Biochemist: How does an antibody grip a surface crowded with carboxylates, which are costly to pull out of water? Our target is an acidic acyl carrier protein from Clostridia, and the binder is an Fv.

Target: MFEKIAKIIAEQLEIDDLSNIKPETSIMNDLEADSLDAVEIVMAIEDEFGIEISDEDAEQFKNIGDIARYVESRQA

Starting binder: VH: QVQLVQSGAEVKKPGSSVKVSCKASGYTFTDYVMNWVRQAPGQGLEWMGRVIVIFDLPDYAEKFKKRVTITADKSTSTAYMELSSLRSEDTAVYYCARLASRRDEKSYWGQGTLVTVSS VL: EIVLTQSPDFQSVTPKEKVTITCSANSAISYVYWYQQKPDQSPKLWVHGTSNLQSGVPSRFSGSGSGTDFTLTINSLEAEDAATYYCHHREGKTATFGGGTKVEIK

A model of the two together, with the target as the first chain:
Amino acid sequence: MFEKIAKIIAEQLEIDDLSNIKPETSIMNDLEADSLDAVEIVMAIEDEFGIEISDEDAEQFKNIGDIARYVESRQA
Amino acid sequence: QVQLVQSGAEVKKPGSSVKVSCKASGYTFTDYVMNWVRQAPGQGLEWMGRVIVIFDLPDYAEKFKKRVTITADKSTSTAYMELSSLRSEDTAVYYCARLASRRDEKSYWGQGTLVTVSS
Amino acid sequence: EIVLTQSPDFQSVTPKEKVTITCSANSAISYVYWYQQKPDQSPKLWVHGTSNLQSGVPSRFSGSGSGTDFTLTINSLEAEDAATYYCHHREGKTATFGGGTKVEIK
Repeated sequence: MFEKIAKIIAEQLEIDDLSNIKPETSIMNDLEADSLDAVEIVMAIEDEFGIEISDEDAEQFKNIGDIARYVESRQA
Repeated sequence: QVQLVQSGAEVKKPGSSVKVSCKASGYTFTDYVMNWVRQAPGQGLEWMGRVIVIFDLPDYAEKFKKRVTITADKSTSTAYMELSSLRSEDTAVYYCARLASRRDEKSYWGQGTLVTVSS
Repeated sequence: EIVLTQSPDFQSVTPKEKVTITCSANSAISYVYWYQQKPDQSPKLWVHGTSNLQSGVPSRFSGSGSGTDFTLTINSLEAEDAATYYCHHREGKTATFGGGTKVEIK
């Protein structure tokens, strides 16, 4: 799951250096995404996995690992 | 120091396939995306596709999507580009490259591999 | 899909004169990269992020532009500047190059 999430984030942020793409990486702080980037990343994840992520749940994500675990828990 | 060393020149017949290799050294191969770019004689640069090396996940230019396969072998630090159903207009120099991006201010190019397609 | 159109395709310019190369996108983009290629050589990154010269690039080069229109300028052409220049843009997971502009010394 992490790899799929990391790929989506790298595409949305146009990143070719994946050395800083780890489970503990923060999209906002470590990858310098702005709020528009964050919205687009969440939408891309929703589309890829066929899920809906509430704003309340999205606000709880501290790092990519949190996102990957959340998406895994939402797939039955 | 970063080096991208490509396989040697090839002469191919129309309808065949070619697989070009690109061996990386001087950096952590899995950290970066690898691109393939070609240049026909006297023509411009044409992006063919890339592979996200750590995941072995490619993205292709629409023009080549049905004929190109781009892969990576992490154990040998080597990327591959295979182009099938070759035509005379596929005669070109094929480069592997790390291209500049929003957050990567450097680029590195292989020496190029001439592929000649003739009957 | 982003398409980059360079103009002119070719310029033959007297030494010490100004060279202007344009790169036009079919829709608005945030920035371009410029590559220099000399005969029988691999391309070299020349300008990063529209205007940031790579290390070792002479200050007679400058890059500018925004939206759909970008420019690479050589204020006073030197013999060593004769090359083909390509603009480049990345769109998410794909990339594109302009058609190139060949600059020669007249």

Structural biologist: Every structure and binding outcome here is computed rather than measured. H: and L: mark the binder's heavy and light chains, each numbered sequentially, and target residues have no prefix. Initially, CDR-H1 makes backbone hydrogen bonds with the target loop at D16 and L18, while CDR-H2 lies against the helix bearing K7.

Biochemist: The first design has H:I52F, H:L57M and L:G92R. H:I52 touches K7 and L18, H:L57 touches K7, and the L:G92 backbone hydrogen-bonds to E14. Any binding penalty?

Structural biologist: None; the prediction is a large bonus, and all three carry forward. H:F52 adds E11, H:M57 adds E3 and K4, and L:R92 rests on Q12. L:K93 gains a salt bridge to E48, while H:R50 loses its bridge to D16. Fuller coverage of the helix may help, though no single change can be credited.

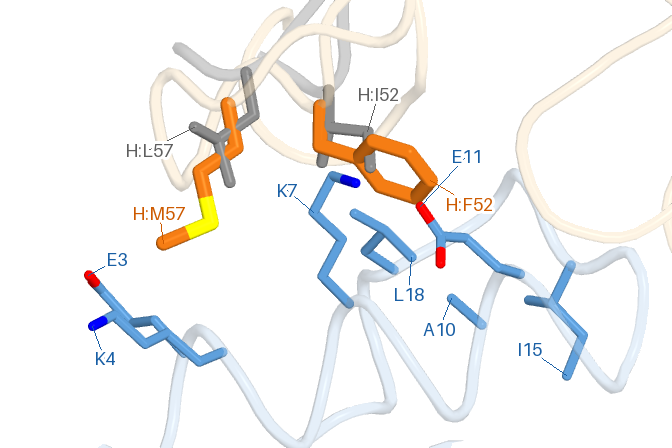
H:I52F and H:L57M near K7, E11 and L18, with old side chains gray, new ones orange and target residues blue. Dashes in these pictures mark polar contacts in a single prediction; a bond that most other predictions lack is treated as absent in the text.

Biochemist: Could H:Y32L, H:N35Q, H:R102Y and L:R90K tighten the hold? H:Y32 hydrogen-bonds to D17 and H:N35 grazes D16. Both arginines touch E14, with H:R102 bridging to D37 and L:R90 to D16.

Structural biologist: No, the predicted hold is much looser. L:K90 keeps its salt bridge, but H:L32, H:Q35 and H:Y102 hardly reach the target, and H:V33 loses its backbone bond to D16. The grip on the acidic loop probably suffers, despite new polar contacts nearby.

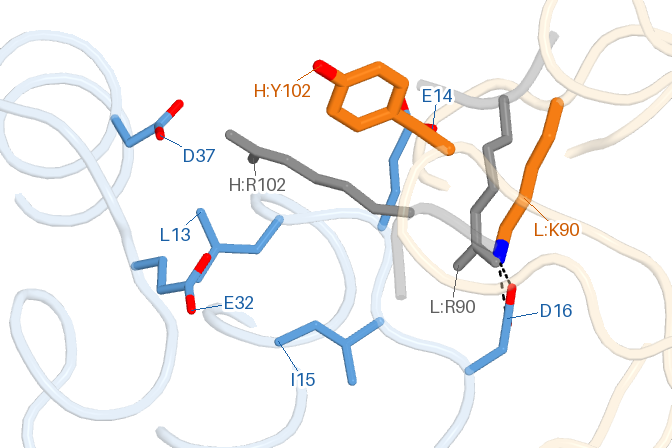
H:R102Y and L:R90K near E14, D16 and D37.

Biochemist: What are H:F52L, H:F55W and H:D59F likely to do? H:F52 covers K7, E11 and L18, H:F55 covers E3, A6 and K7, and H:D59 pairs with K7.

Structural biologist: Greatly diminish predicted binding. H:L52 loses E11, H:W55 trades K7 for I21, and H:F59 lies against K7 and E11. Covering that lysine while removing its counter-charge may be costly.

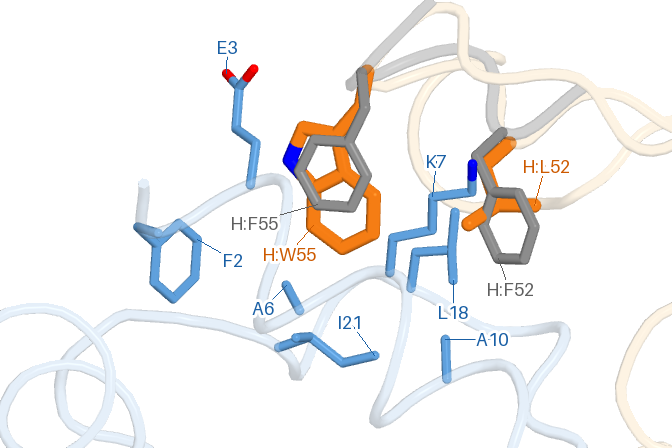
H:F55W and H:F52L near A6, K7, L18 and I21.

Biochemist: Classify H:P58T with L:R90G. The proline skims K7; the arginine touches E14 and pairs with D16.

Structural biologist: Affinity-enhancing, as modelled, making this the best design so far. L:G90 gives up the salt bridge but hydrogen-bonds to E14 through its backbone, while H:T58 still only skims K7. H:V33 now meets L18 and H:R102 meets L13, so the loop may settle more snugly.

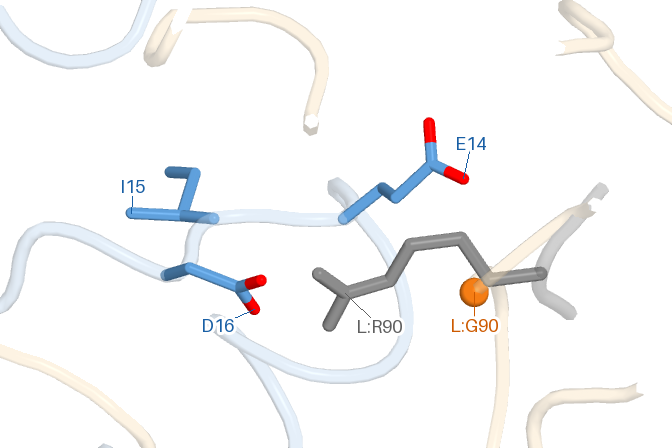
L:R90G near E14, I15 and D16.

Biochemist: Do H:V53I, L:Q54A and L:G90R weaken or strengthen binding? Only the glycine has a steady contact, that bond to E14.

Structural biologist: They strengthen predicted binding and are kept. L:R90 regains its old contacts and bonds to the I15 backbone, H:R50 pairs with E11, and the other two new residues stay off the target. Since both removing and restoring this arginine accompany gains, the companion changes probably matter, in ways their contacts don't explain.

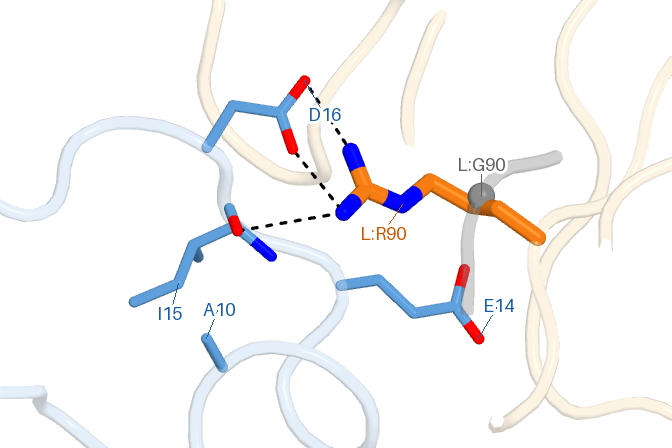
L:G90R near E14, I15 and D16.

Biochemist: With H:R103E and L:E91L, would the binder hold more firmly? H:R103 bonds to both the backbone and carboxylate of E32, while L:E91 sits near the like-charged E14.

Structural biologist: No, it is predicted to hold about as firmly, so neither is kept. H:E103 has no steady contact, and L:L91 lies against Q12 and E14. Relief of repulsion might offset the lost attraction.

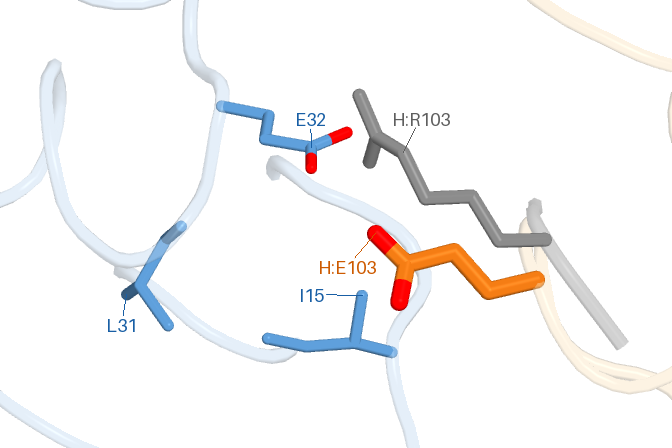
H:R103E near I15, L31 and E32.

Biochemist: Any penalty from H:F52Y, H:F55I and H:T58D? Both rings touch K7 and L18, with H:F52 also reaching E11 and H:F55 reaching E3, A6 and I21. H:T58 grazes K7.

Structural biologist: Yes, a computed penalty. H:Y52 loses E11, H:I55 loses I21, and H:D58 remains peripheral. The bridge from H:R50 to E11 also goes. Perhaps the added hydroxyl disturbs that corner, or isoleucine lacks the ring's reach.

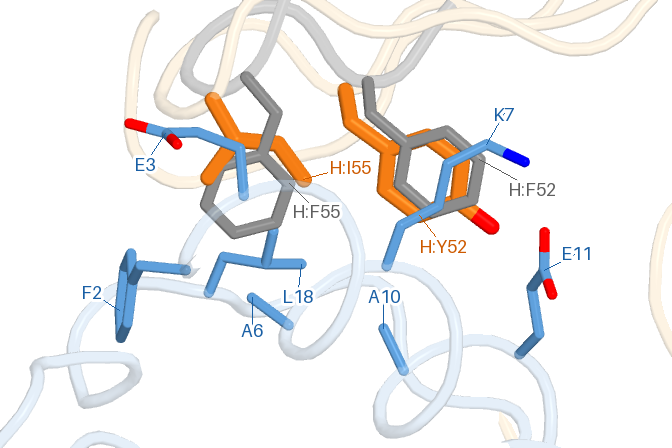
H:F55I and H:F52Y near A6, K7, E11 and L18.

Biochemist: Could H:T30D, H:M57L, L:Y31S and L:E91H give a tighter hold? H:T30 has no steady partner, H:M57 covers E3, K4 and K7, L:Y31 touches E14, and L:E91 still sits near E14.

Structural biologist: Yes, a tighter predicted hold, and all four carry forward. H:L57 keeps methionine's contacts, L:S31 brushes E14, and H:D30 and L:H91 make no lasting contact. Nearby, L:S30 gains a hydrogen bond to E14, and L:R92 a bridge to E48. Removing bulk and negative charge beside E14 plausibly accommodates its carboxylate better.

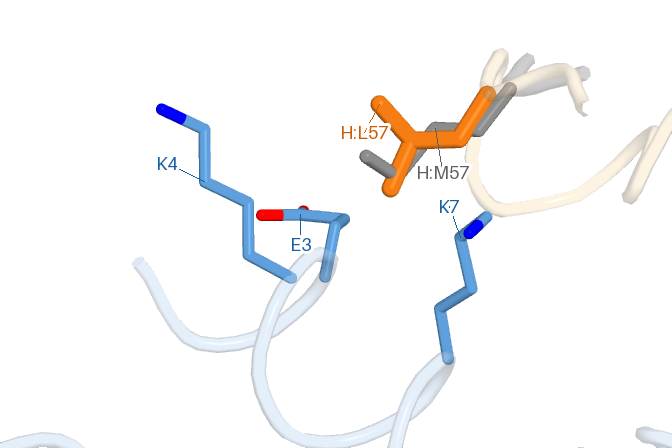
H:M57L near E3, K4 and K7.

Biochemist: What should H:D31Y, H:R50H, H:F52Q and L:R92K do? H:D31 touches S19 and bonds to the L18 backbone, H:R50 pairs with E11, and H:F52 spans K7, E11 and L18. L:R92 touches A44 and bridges to D47 and E48.

Structural biologist: They are expected to diminish binding sharply. H:Y31 preserves the old contacts, but H:H50 disengages, H:Q52 retains only L18, and L:K92 moves to Q12. Losing both packing and charge pairing around E11 is a likely cause.

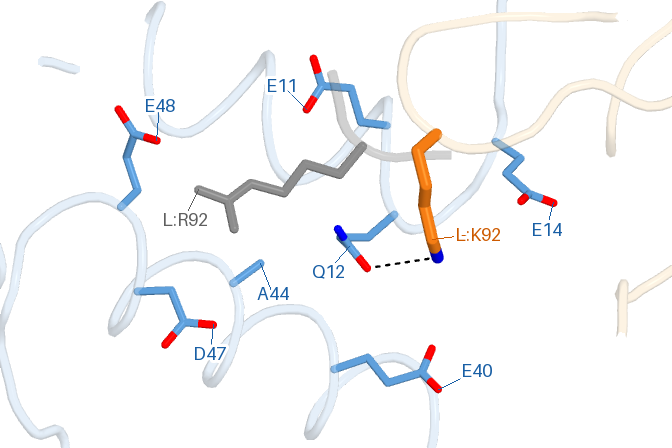
L:R92K near Q12, A44, D47 and E48.

Biochemist: Classify H:D31L with L:R92L, again starting with the aspartate at L18 and S19, and the arginine at A44, D47 and E48.

Structural biologist: Neutral in the prediction, and not kept. H:L31 makes the same contacts, consistent with a mainly backbone role. L:L92 settles against I8 and E11, so nonpolar packing may substitute for the salt bridges.

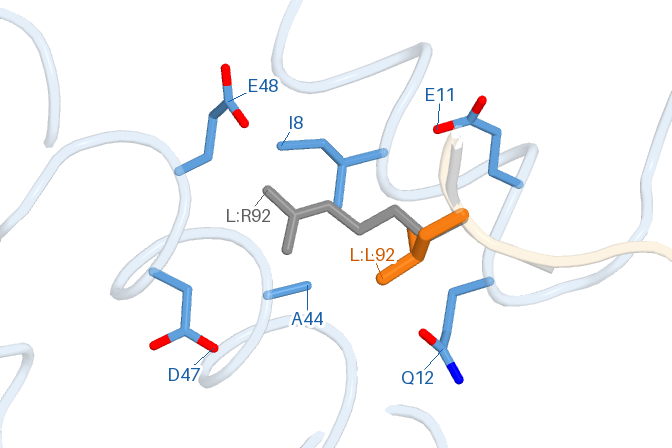
L:R92L near I8, E11, D47 and E48.

Biochemist: Do H:V33L, H:R103I, L:S30R and L:H91I weaken or strengthen binding? H:V33 touches D16 and L18, H:R103 contacts I15 and the D30 backbone, L:S30 bonds to E14, and L:H91 has no steady partner.

Structural biologist: They greatly weaken modelled binding. H:L33 loses L18, H:I103 loses D30, and L:R30 leaves E14 for salt bridges with D34 and D37. L:I91 makes only glancing contacts. The new charge pairs apparently cannot make up for a poorer fit to the loop.

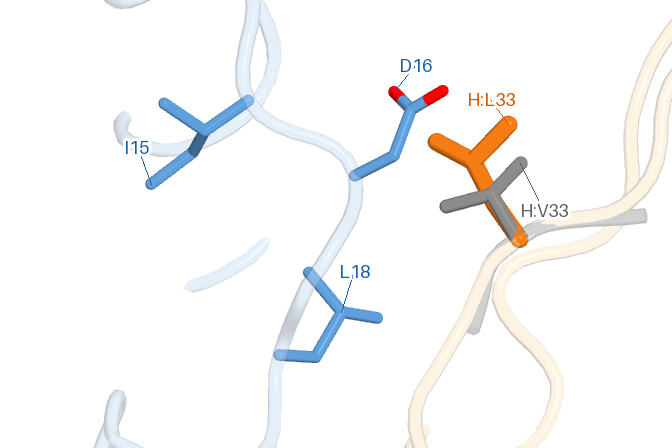
H:V33L near I15, D16 and L18.

Biochemist: Would H:F52R, H:D59E, H:R102Y and L:S30V make it hold more firmly? Currently H:F52 covers K7, E11 and L18, H:D59 pairs with K7, and the other two hydrogen-bond to E14.

Structural biologist: No, far less firmly, by prediction. The binder cannot be placed reliably on the target, so there are no trustworthy contacts to explain why.

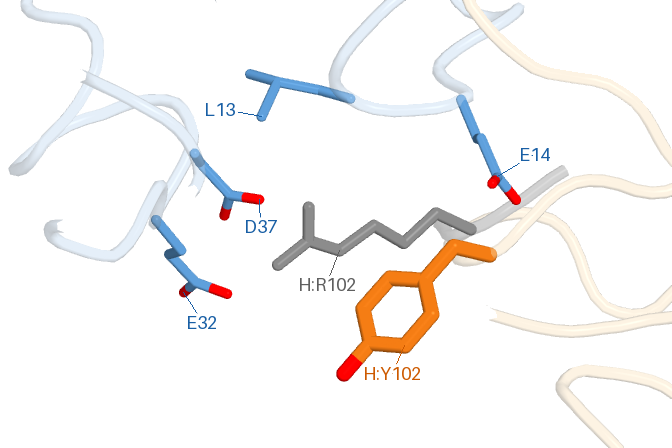
H:R102Y near E14 and D37, with the variant laid onto the earlier design's pose.

Biochemist: Any penalty from H:F52M, H:L99I and H:R102N? H:F52 has those same partners, H:L99 grazes D16, and H:R102 lies against E14, bonded backbone to backbone.

Structural biologist: Yes, a large predicted penalty. H:N102 keeps E14 and adds a bond to the L13 backbone, and H:I99 stays marginal. However, H:M52 and H:R50 lose E11, H:F55 loses K7, and H:L57 loses K4, suggesting that CDR-H2 sits less well on the helix.

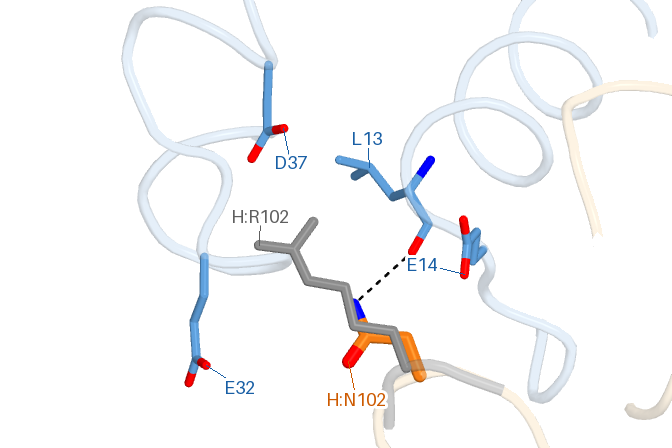
H:R102N near L13 and E14.

Biochemist: Could H:L57E, H:D59R and L:K93H tighten the hold? H:L57 covers E3, K4 and K7, H:D59 pairs with K7 close to E11, and L:K93 bonds to E11 and bridges to E48.

Structural biologist: No, the computed hold is much looser. H:E57 pairs with K7 and H:R59 with E11, but that arginine also sits near the positive K7, and L:H93 merely brushes E11. Reduced helix packing and the lost lysine bridge may outweigh the new pairs.

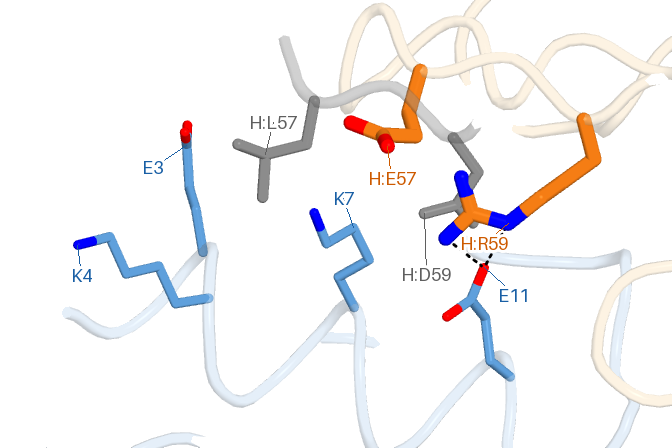
H:L57E and H:D59R near E3, K4, K7 and E11.

Biochemist: What are H:L57K, H:A100P, H:E105D and L:K93S likely to do? H:L57 again covers E3, K4 and K7, and L:K93 engages E11 and E48. H:A100 skims D16, and H:E105 has no steady contact.

Structural biologist: Greatly diminish predicted binding. H:K57 retains only K7, L:S93 scarcely reaches the target, and H:P100 and H:D105 have no stable partners. L:S30 and L:R90 also lose E14. As in the previous design, reduced helix packing and lost pairing with E48 are plausible causes.

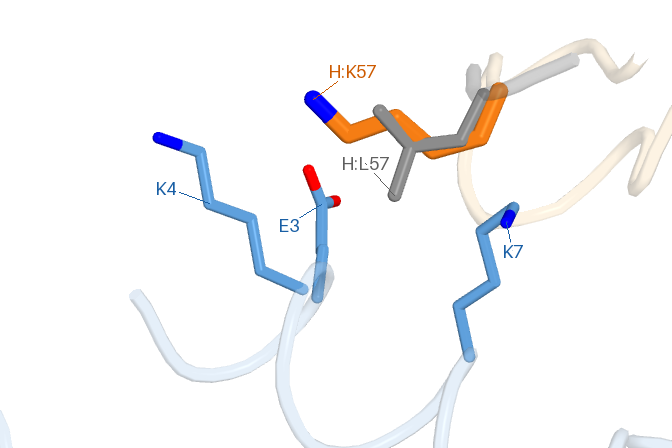
H:L57K near E3, K4 and K7.

Biochemist: Which design is best overall?

Structural biologist: The eighth, with a confidently modelled interface and far better predicted binding than the start. It carries H:T30D, H:I52F, H:V53I, H:P58T, L:Y31S, L:Q54A, L:E91H and L:G92R.

Its sequence: VH: QVQLVQSGAEVKKPGSSVKVSCKASGYTFDDYVMNWVRQAPGQGLEWMGRVFIIFDLTDYAEKFKKRVTITADKSTSTAYMELSSLRSEDTAVYYCARLASRRDEKSYWGQGTLVTVSS VL: EIVLTQSPDFQSVTPKEKVTITCSANSAISSVYWYQQKPDQSPKLWVHGTSNLASGVPSRFSGSGSGTDFTLTINSLEAEDAATYYCHHRHRKTATFGGGTKVEIK

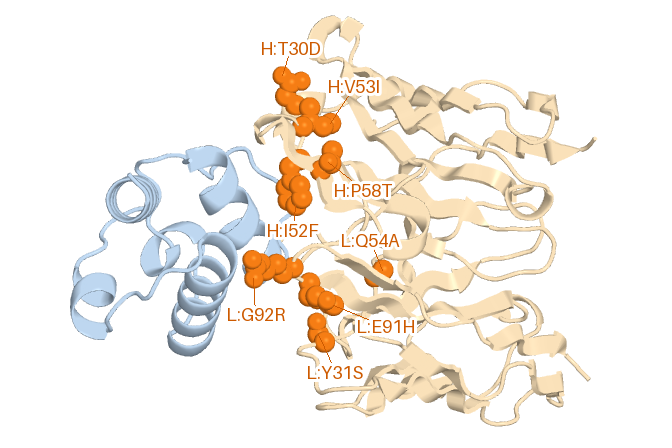
The whole complex, with the target pale blue, the binder pale orange and side chains that differ from the start as orange spheres.

Biochemist: So what does this target want?

Structural biologist: The predictions favor nonpolar packing bordered by matched charges, although grouped changes leave individual contributions uncertain. Over the K7 helix and L18, that means phenylalanine at H:52 and H:55, with leucine or methionine at H:57. Around them, H:R50 pairs with E11, H:D59 with K7, and L:K93 with E48.

Along the acidic loop, they favor backbone bonds from H:31, H:V33 and H:R102, hydroxyls at H:Y32 for D17 and at L:S30 and L:Y33 for E14, and L:R90 beside D16, though glycine also serves there. H:31 and L:92 tolerate leucine together. The predictions argue against replacing H:F52, putting a charge at H:57, or trading close packing and loop hydrogen bonds for extra salt bridges.